A lone phenylalanine is the only aromatic residue in a helical site otherwise rich in lysine, glutamate and leucine. The site belongs to a bacterial YdeI/OmpD-associated family protein, and the binder is a nanobody. All structures and binding effects here are computed, not measured.

Target: MGKTGSKLKRERQPMPAFVEKALRKSDLFADYRSRPEYQQNDYLGWINQAKKQETKEKRLQQMLEELEKGGVYMKMSHPASAKQ

Starting nanobody: DVQLVESGGGSVQAGGSLRLSCAASGKTSRIFAMGWFRQAPGKEREGVAAGNIFFGFTYYADSVKGRFTVSLDNAENTVYLQMNSLKPEDTALYYCAAIRYGRLDGLKPSSATYWGQGTQVTVSS

The two are predicted to dock like this:
């Protein structure tokens, strides 16, 4: 369950071009947009915080795997995003 | 599904060169990295070289740095391995591999999602 009220005061993270390209190549952009707004933003913040390219790649990989699988957020169960 | 088809293997004398190719077909939209592994008789399969399609980074085993070059053709979903200054110890069955999302972490075989059938490279002294 998202906390939309408090999240509206938190700045949106920019989506880097490499993240957008990866979401479109994998056909997971719709899955990404179906997630609660806090998950969308926190994924981007998490990827953007990485200083090493290797870490950015690992975080991107985890996001894409979780979007494809559904029902998982940051390695934790999230039944509300399970795929039908 | 994804199918990988290798070509370009063969026999050469030490000091020679070979170029391997591997084409991916099928549902390639989720292939983010491709690369090459090899297995010599009596040894475990080891990573040789790989590239990430999005970032263009390449990775090499220490034993082949400076002699082998991996390259990717994103439009054709094809990876190449240019092998120069070949040595008898490069003799092995060479496998193409592909990875869903991400990179070939440390050139580990466990990272690969899909494998080709392999192409033999034999280097005689």
């Amino acid at each position: 369950m998202g906390k939309t009220g408090s999240k509206l005061k938190r700045e949106r993270q920019p989506m880097p071009a490499f993240v957008e390209k990866a979401l479109r190549k994998s056909d997971l952009f719709a899955d990404y947009r179906s997630r609660p707004e806090y998950q969308q933003n926190d994924y981007l913040g998490w990827i953007n915080q990485a200083k090493k390219q290797e870490t950015k790649e690992k975080r991107l990989q985890q996001m894409l795997e979780e979007l494809e699988k559904g029902g998982v957020y940051m390695k934790m169960s999230h039944p509300a995003s399970a795929k039908q | 599904d994804v199918q990988l088809v290798e070509s370009g293997g063969g026999s050469v004398q030490a000091g020679g060169s070979l170029r391997l190719s591997c084409a991916a077909s099928g549902k390639t939209s989720r292939i983010f990295a491709m690369g090459w592994f090899r297995q010599a008789p009596g040894k475990e399969r080891e990573g040789v070289a790989a590239g990430n399609i999005f970032f263009g980074f390449t990775y090499y085993a220490d034993s082949v740095k400076g002699r082998f070059t991996v390259s990717l053709d994103n439009a054709e979903n094809t990876v190449y391995l240019q092998m120069n200054s070949l040595k008898p110890e490069d003799t092995a069955l060479y496998y193409c591999a592909a990875i869903r999302y991400g990179r070939l972490d440390g050139l580990k075989p466990s990272s690969a999602t899909y494998w080709g059938q392999g192409t033999q490279v034999t280097v005689s002294s």

Numbering runs sequentially along each chain rather than following an antibody scheme. Mutations are always in the nanobody, and the residues they touch are the target's. Each variant is compared with the template, the best design so far.

The first variant has leucine in place of CDR2's Phe55, which packs against Phe18, Gln53 and Glu57. In CDR3, tyrosine replaces Leu104 and phenylalanine replaces Gly106, neither of which holds a steady contact. It comes out far ahead in the prediction and becomes the template. Leu55 meets Phe18, Lys56, Glu57 and Leu60. Tyr104 lies against Lys58 and Gln61 and hydrogen-bonds to Glu65, while Phe106 covers Glu57. The rings probably help by burying the carbon stems of these polar side chains, though no mutation is tested alone.

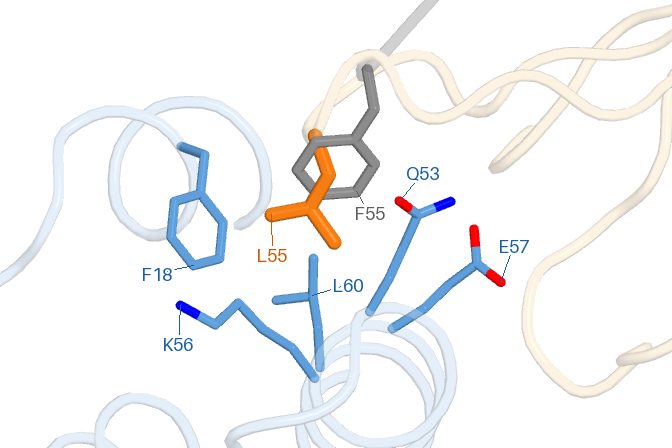
Leucine in place of Phe55 near Phe18, Glu57 and Leu60, with the old side chain gray, the new one orange and target residues blue. Dashes in these pictures mark polar contacts in a single prediction; some don't hold up in repeat predictions, and the text doesn't count them.

Next comes tyrosine in place of CDR2's Phe54, which rests on Lys21, Ala22 and Lys25, with proline in place of CDR3's Tyr101, which spans Gln61, Leu64, Glu65 and Glu68 and hydrogen-bonds to Glu68. The prediction puts this far behind. Tyr54 adds Leu60, but Pro101 only grazes Gln61 and Glu65. The lost packing may be costly in this particular setting.

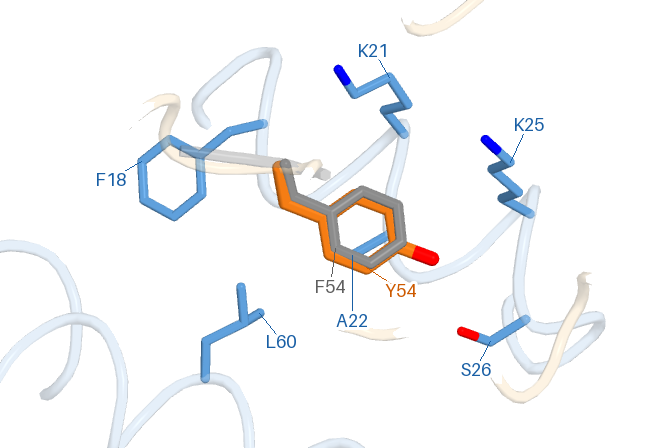
Tyrosine in place of Phe54, near the target's Lys21, Ala22, Lys25 and Leu60.

Another variant has tyrosine in place of CDR1's Phe32, which contacts Glu57, Leu60, Gln61 and Leu64. It also puts leucine at 54 and serine at 101, and asparagine replaces Thr58, which only brushes Gln53. It comes out far behind, with no reliable modelled binding mode, so the cause cannot be traced.

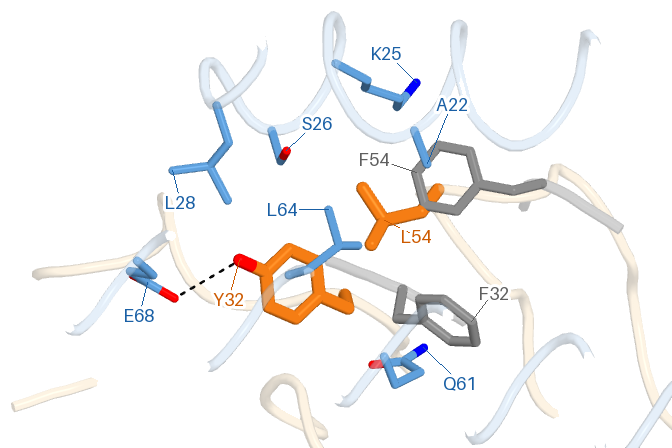
Tyrosine at 32 and leucine at 54, with the target's Ala22, Lys25 and Leu64.

Proline in place of Tyr101 returns, now with leucine in place of CDR2's Phe57, which touches Gln53 and Glu57. This pair comes out ahead in the prediction and is carried forward. Leu57 adds Glu54, Pro101 settles on Leu64, and the nanobody's Ile53 reaches Lys21, although Tyr104 loses its bond to Glu65. Tyr101 is evidently dispensable, and proline's fit seems to depend on the accompanying mutation.

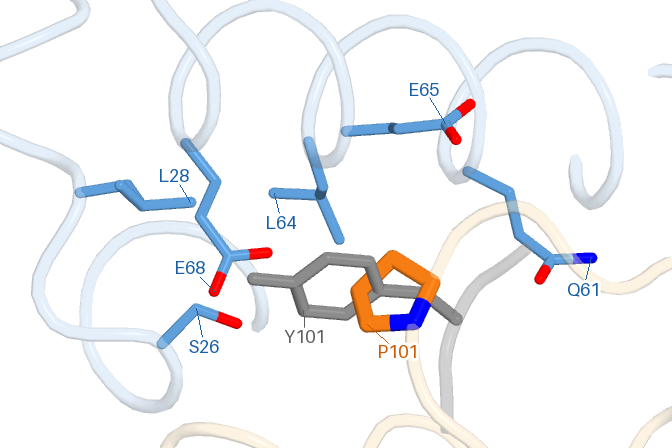
Proline in place of Tyr101, near the target's Gln61, Leu64 and Glu68.

Valine then goes in place of both Thr28, which skims Lys25 from CDR1, and Leu57, which lies across Gln53, Glu54 and Glu57. The variant falls far behind in the prediction. Val28 is just as peripheral, Val57 retains only Gln53, and Pro101 leaves Leu64. Valine may be too short for position 57.

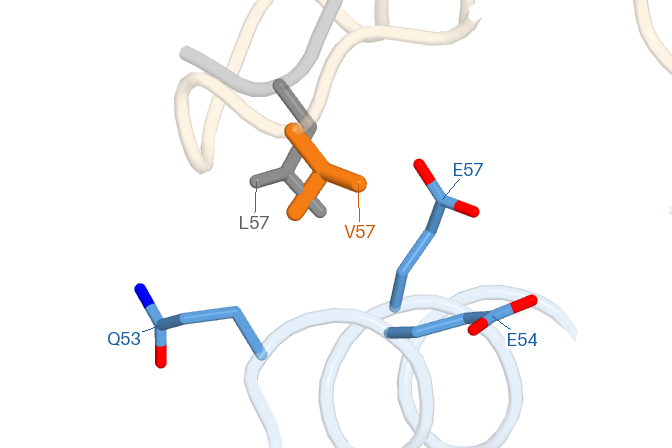
Valine in place of Leu57, beside the target's Gln53, Glu54 and Glu57.

The next variant has alanine in place of CDR1's Ser29, which touches Ser26 and Asp27. In CDR2 it has leucine for Phe54, isoleucine for Leu57, and tryptophan for Leu55, the neighbor of Phe18, Lys56 and Glu57. It comes out far behind, and its modelled placement is uncertain. Reshaping so much of CDR2 may spoil the fit.

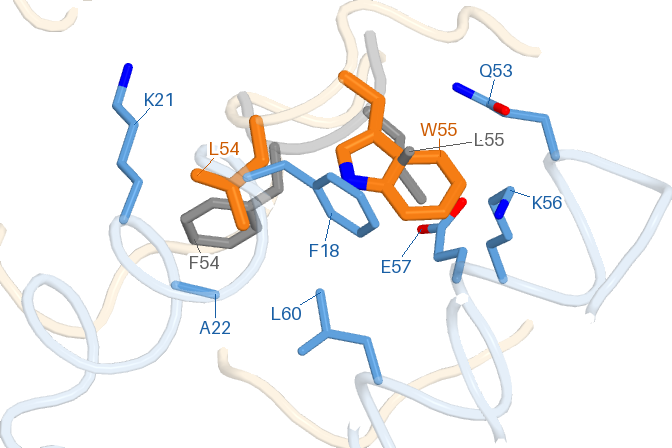
Tryptophan at 55 and leucine at 54, near the target's Phe18, Ala22 and Leu60.

Histidine in place of CDR1's Arg30, currently without a steady contact, is paired with asparagine in place of Tyr104, which covers Lys58 and Gln61. In the prediction, this lands far behind. His30 hydrogen-bonds to Glu68, but Asn104 hardly reaches Lys58, and the nanobody's Ile53 loses Lys21 and Lys25. The new bond apparently cannot make up for the lost packing.

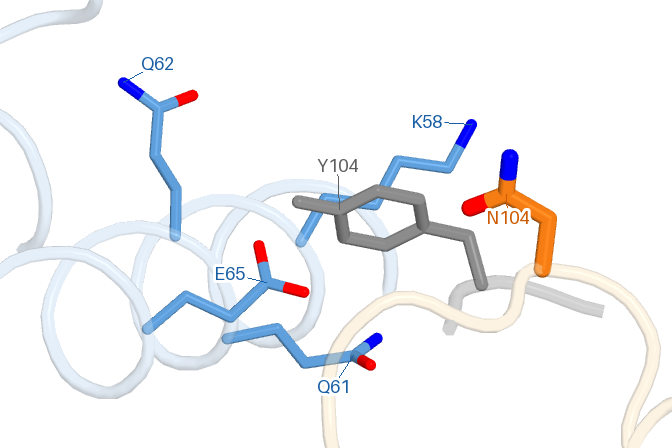
Asparagine in place of Tyr104, near the target's Lys58 and Gln61.

Now phenylalanine goes in place of both Ser29 and Tyr104, tyrosine replaces Phe54, and isoleucine replaces Phe106, which contacts Glu57 and Gln61. The result is far behind the template in the prediction. Without a dependable modelled complex, contacts offer no explanation.

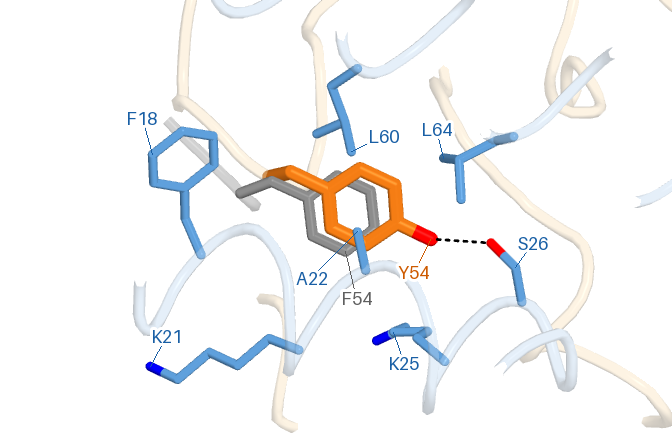
Tyrosine in place of Phe54, with the target's Phe18, Ala22 and Lys25.

Valine in place of Phe32 comes with tryptophan in place of Phe54 and arginine in place of CDR2's Tyr59, a hydrogen-bond partner of Glu57. This too comes out far behind, with no trustworthy predicted arrangement. Valine may leave a gap over Leu60 and Leu64, but that is a guess.

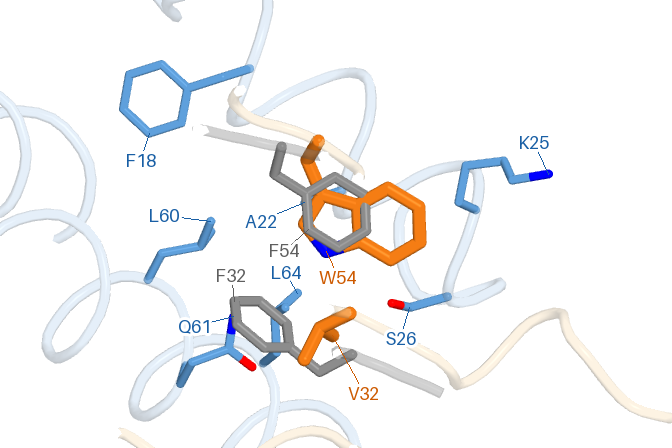
Tryptophan at 54 and valine at 32, near the target's Ala22, Leu60 and Leu64.

Another combination puts isoleucine in place of Phe54, lysine in place of Leu55 and glycine in place of Tyr104, altering the residues facing Ala22, Phe18 and Lys58 respectively. Prediction places it far behind, without a clear binding mode. A positive charge between Phe18 and Lys56 is one plausible problem.

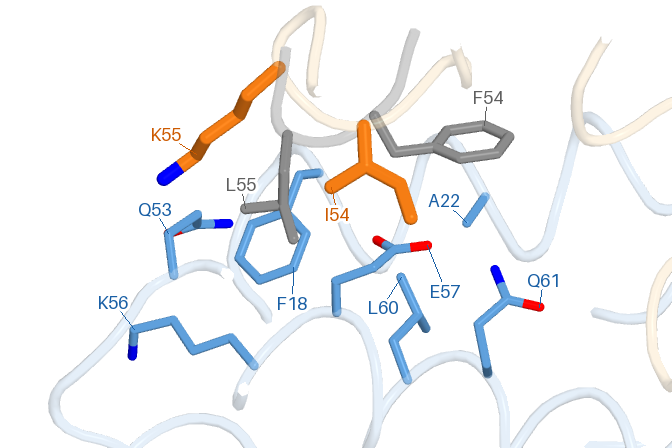
Isoleucine at 54 and lysine at 55, near the target's Phe18, Ala22 and Lys56.

The same isoleucine and lysine are then joined by methionine in place of Asn52 and serine in place of Tyr59, both CDR2 residues that hydrogen-bond to Glu57. Again the variant comes out far behind and cannot be modelled in place with confidence. Restoring Tyr104 is not enough, at least with these bonding partners changed.

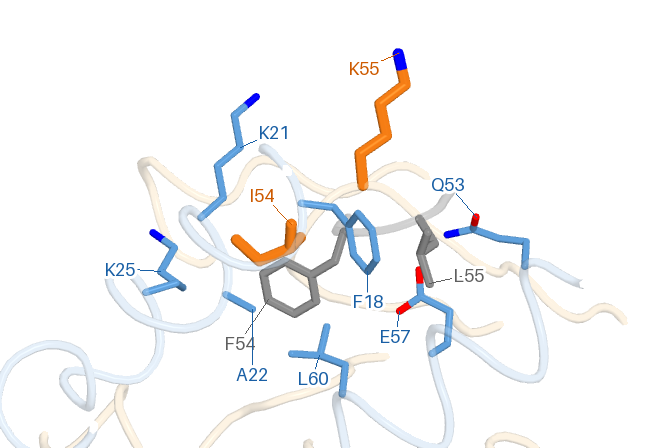
Isoleucine at 54 and lysine at 55, with the target's Phe18, Lys21 and Glu57.

Glycine in place of Ser29, beside Ser26 and Asp27, is tried with leucine in place of Phe54, over Lys21, Ala22 and Lys25. The pair trails far behind in the prediction, its position unresolved. Position 54 may need a flat ring, although glycine could also loosen CDR1.

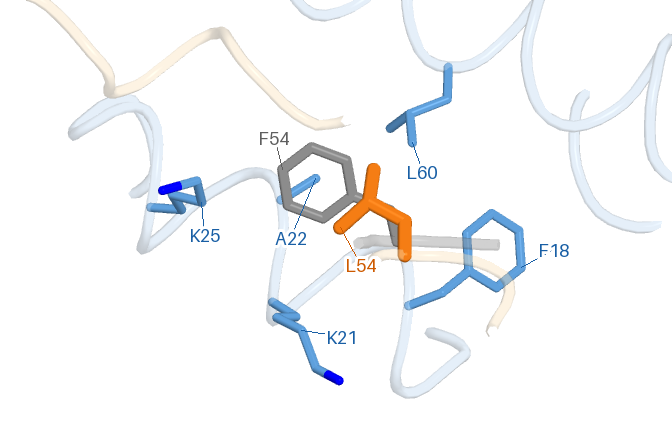
Leucine in place of Phe54, near the target's Lys21, Ala22 and Lys25.

The following variant has serine in place of Asn52, which bonds to Glu57, and tyrosine in place of Phe54. In CDR3, threonine replaces Pro101, which rests on Leu64, and valine replaces Ala112, which has no steady contact. It comes out ahead in the prediction and becomes the template. Ser52 keeps the bond, Thr101 keeps Leu64, Tyr54 adds Leu60, and Val112 stays clear of the target. The nanobody's Arg30 also packs against Glu68. Since Tyr54 appears in losing variants too, the gain probably depends on the combination.

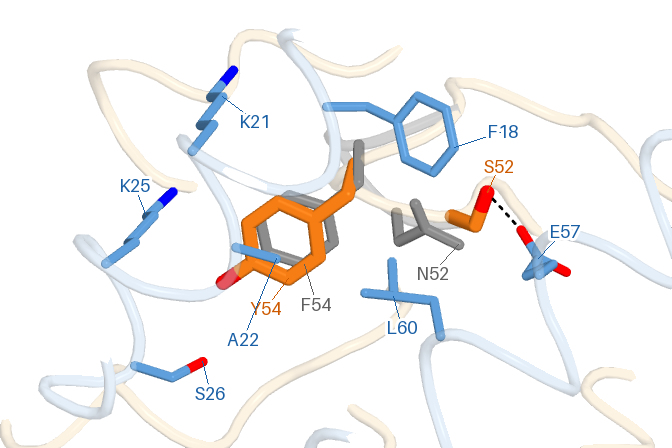
Tyrosine at 54 and serine at 52, near the target's Lys25, Glu57 and Leu60.

Next are threonine in place of Phe32 and glutamine in place of Tyr54, both rings that touch Leu60. Leucine replaces Ser29 and tyrosine replaces CDR3's Arg103, which form backbone hydrogen bonds with Ser26 and Gln61 respectively. The prediction leaves this far behind. Thr32 bonds to Gln61 but loses Leu60 and Leu64, and Gln54 keeps only Ala22 and Leu60. Leu29 meets Lys25, while Tyr103 scarcely touches Gln61. Polar side chains seem poor substitutes for rings over this nonpolar patch.

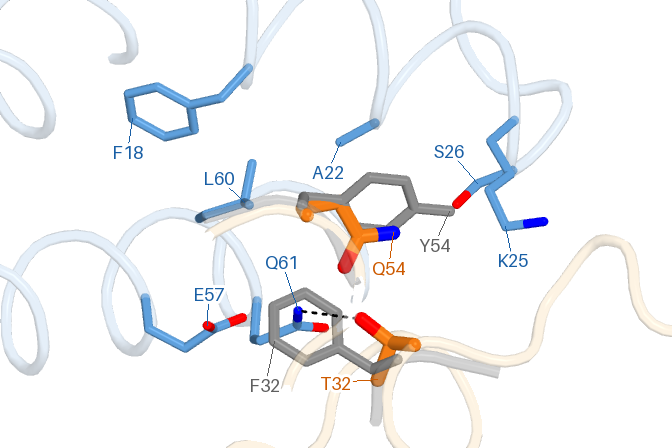
Glutamine at 54 and threonine at 32, near the target's Ala22, Leu60 and Gln61.

Isoleucine in place of Leu55, which contacts Phe18, Gln53, Lys56 and Glu57, is paired with threonine in place of Tyr59, which touches Glu54 and bonds to Glu57. This comes out far behind in the prediction. Ile55 keeps everything except Gln53, whereas Thr59 has no lasting contact, and Phe106 leaves Glu57. Threonine is likely too short to supply tyrosine's bond.

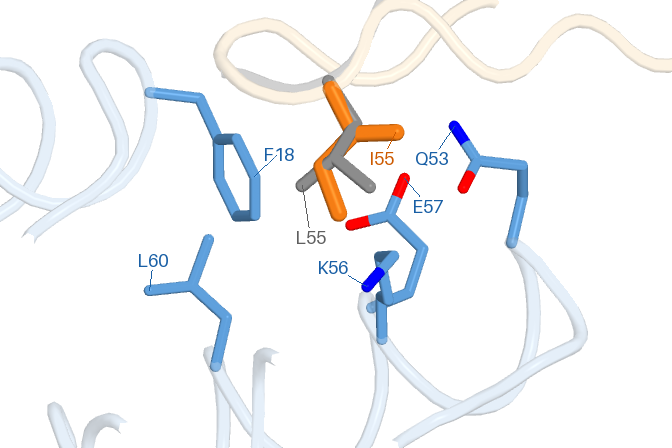
Isoleucine in place of Leu55, near the target's Phe18, Lys56 and Glu57.

Phenylalanine in place of Tyr104, which lies on Lys58, goes with isoleucine in place of Phe106, which lies on Glu57. The predicted outcome is far behind. Phe104 packs against Lys58 and Gln61, but Ile106 loses steady contact and Leu55 leaves Gln53. Losing the ring at 106 is the likelier cause, though the missing hydroxyl at 104 may contribute.

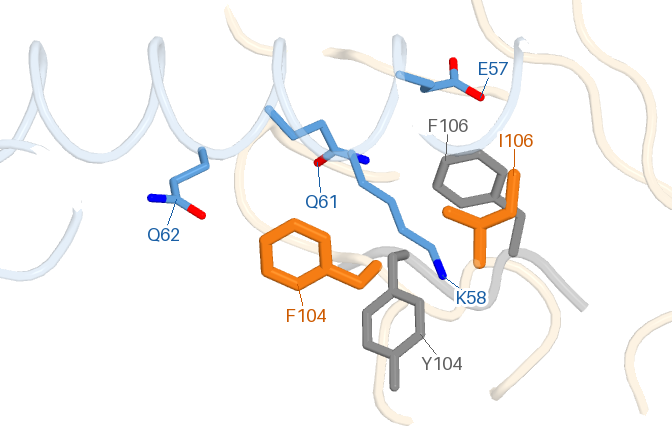
Phenylalanine at 104 and isoleucine at 106, near the target's Glu57, Lys58 and Gln61.

The best design overall carries Ser52, Tyr54, Leu55, Leu57, Thr101, Tyr104, Phe106 and Val112. It comes out far ahead of the starting nanobody in the prediction, with a confidently modelled interface.

Final nanobody: DVQLVESGGGSVQAGGSLRLSCAASGKTSRIFAMGWFRQAPGKEREGVAAGSIYLGLTYYADSVKGRFTVSLDNAENTVYLQMNSLKPEDTALYYCAAIRTGRYDFLKPSSVTYWGQGTQVTVSS

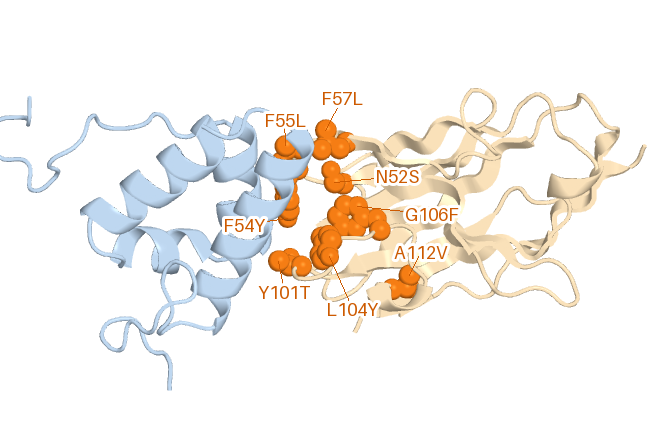
The final complex, with the target pale blue, the nanobody pale orange and side chains that differ from the start as orange spheres.

For this target, the predictions favor phenylalanine at nanobody position 32 over Leu60 and Leu64, tyrosine or phenylalanine at 54 over Ala22 and its neighboring lysines, and leucines at 55 and 57 facing Phe18 and Gln53. The target's Glu57 is a hub, hydrogen-bonded by Ser52 and Tyr59 and covered by Phe106. Nearby, Tyr104 packs on Lys58, while Arg30 and Arg100 form salt bridges with Glu68. Position 101 can be small if it still reaches Leu64.

The predictions argue against removing the rings at 32, 54, 59, 104 or 106, shortening 57, or putting a charge at 55, and extra hydrogen bonds do not appear to repay lost packing. Because every variant combines mutations, these preferences are inferences about residues acting together.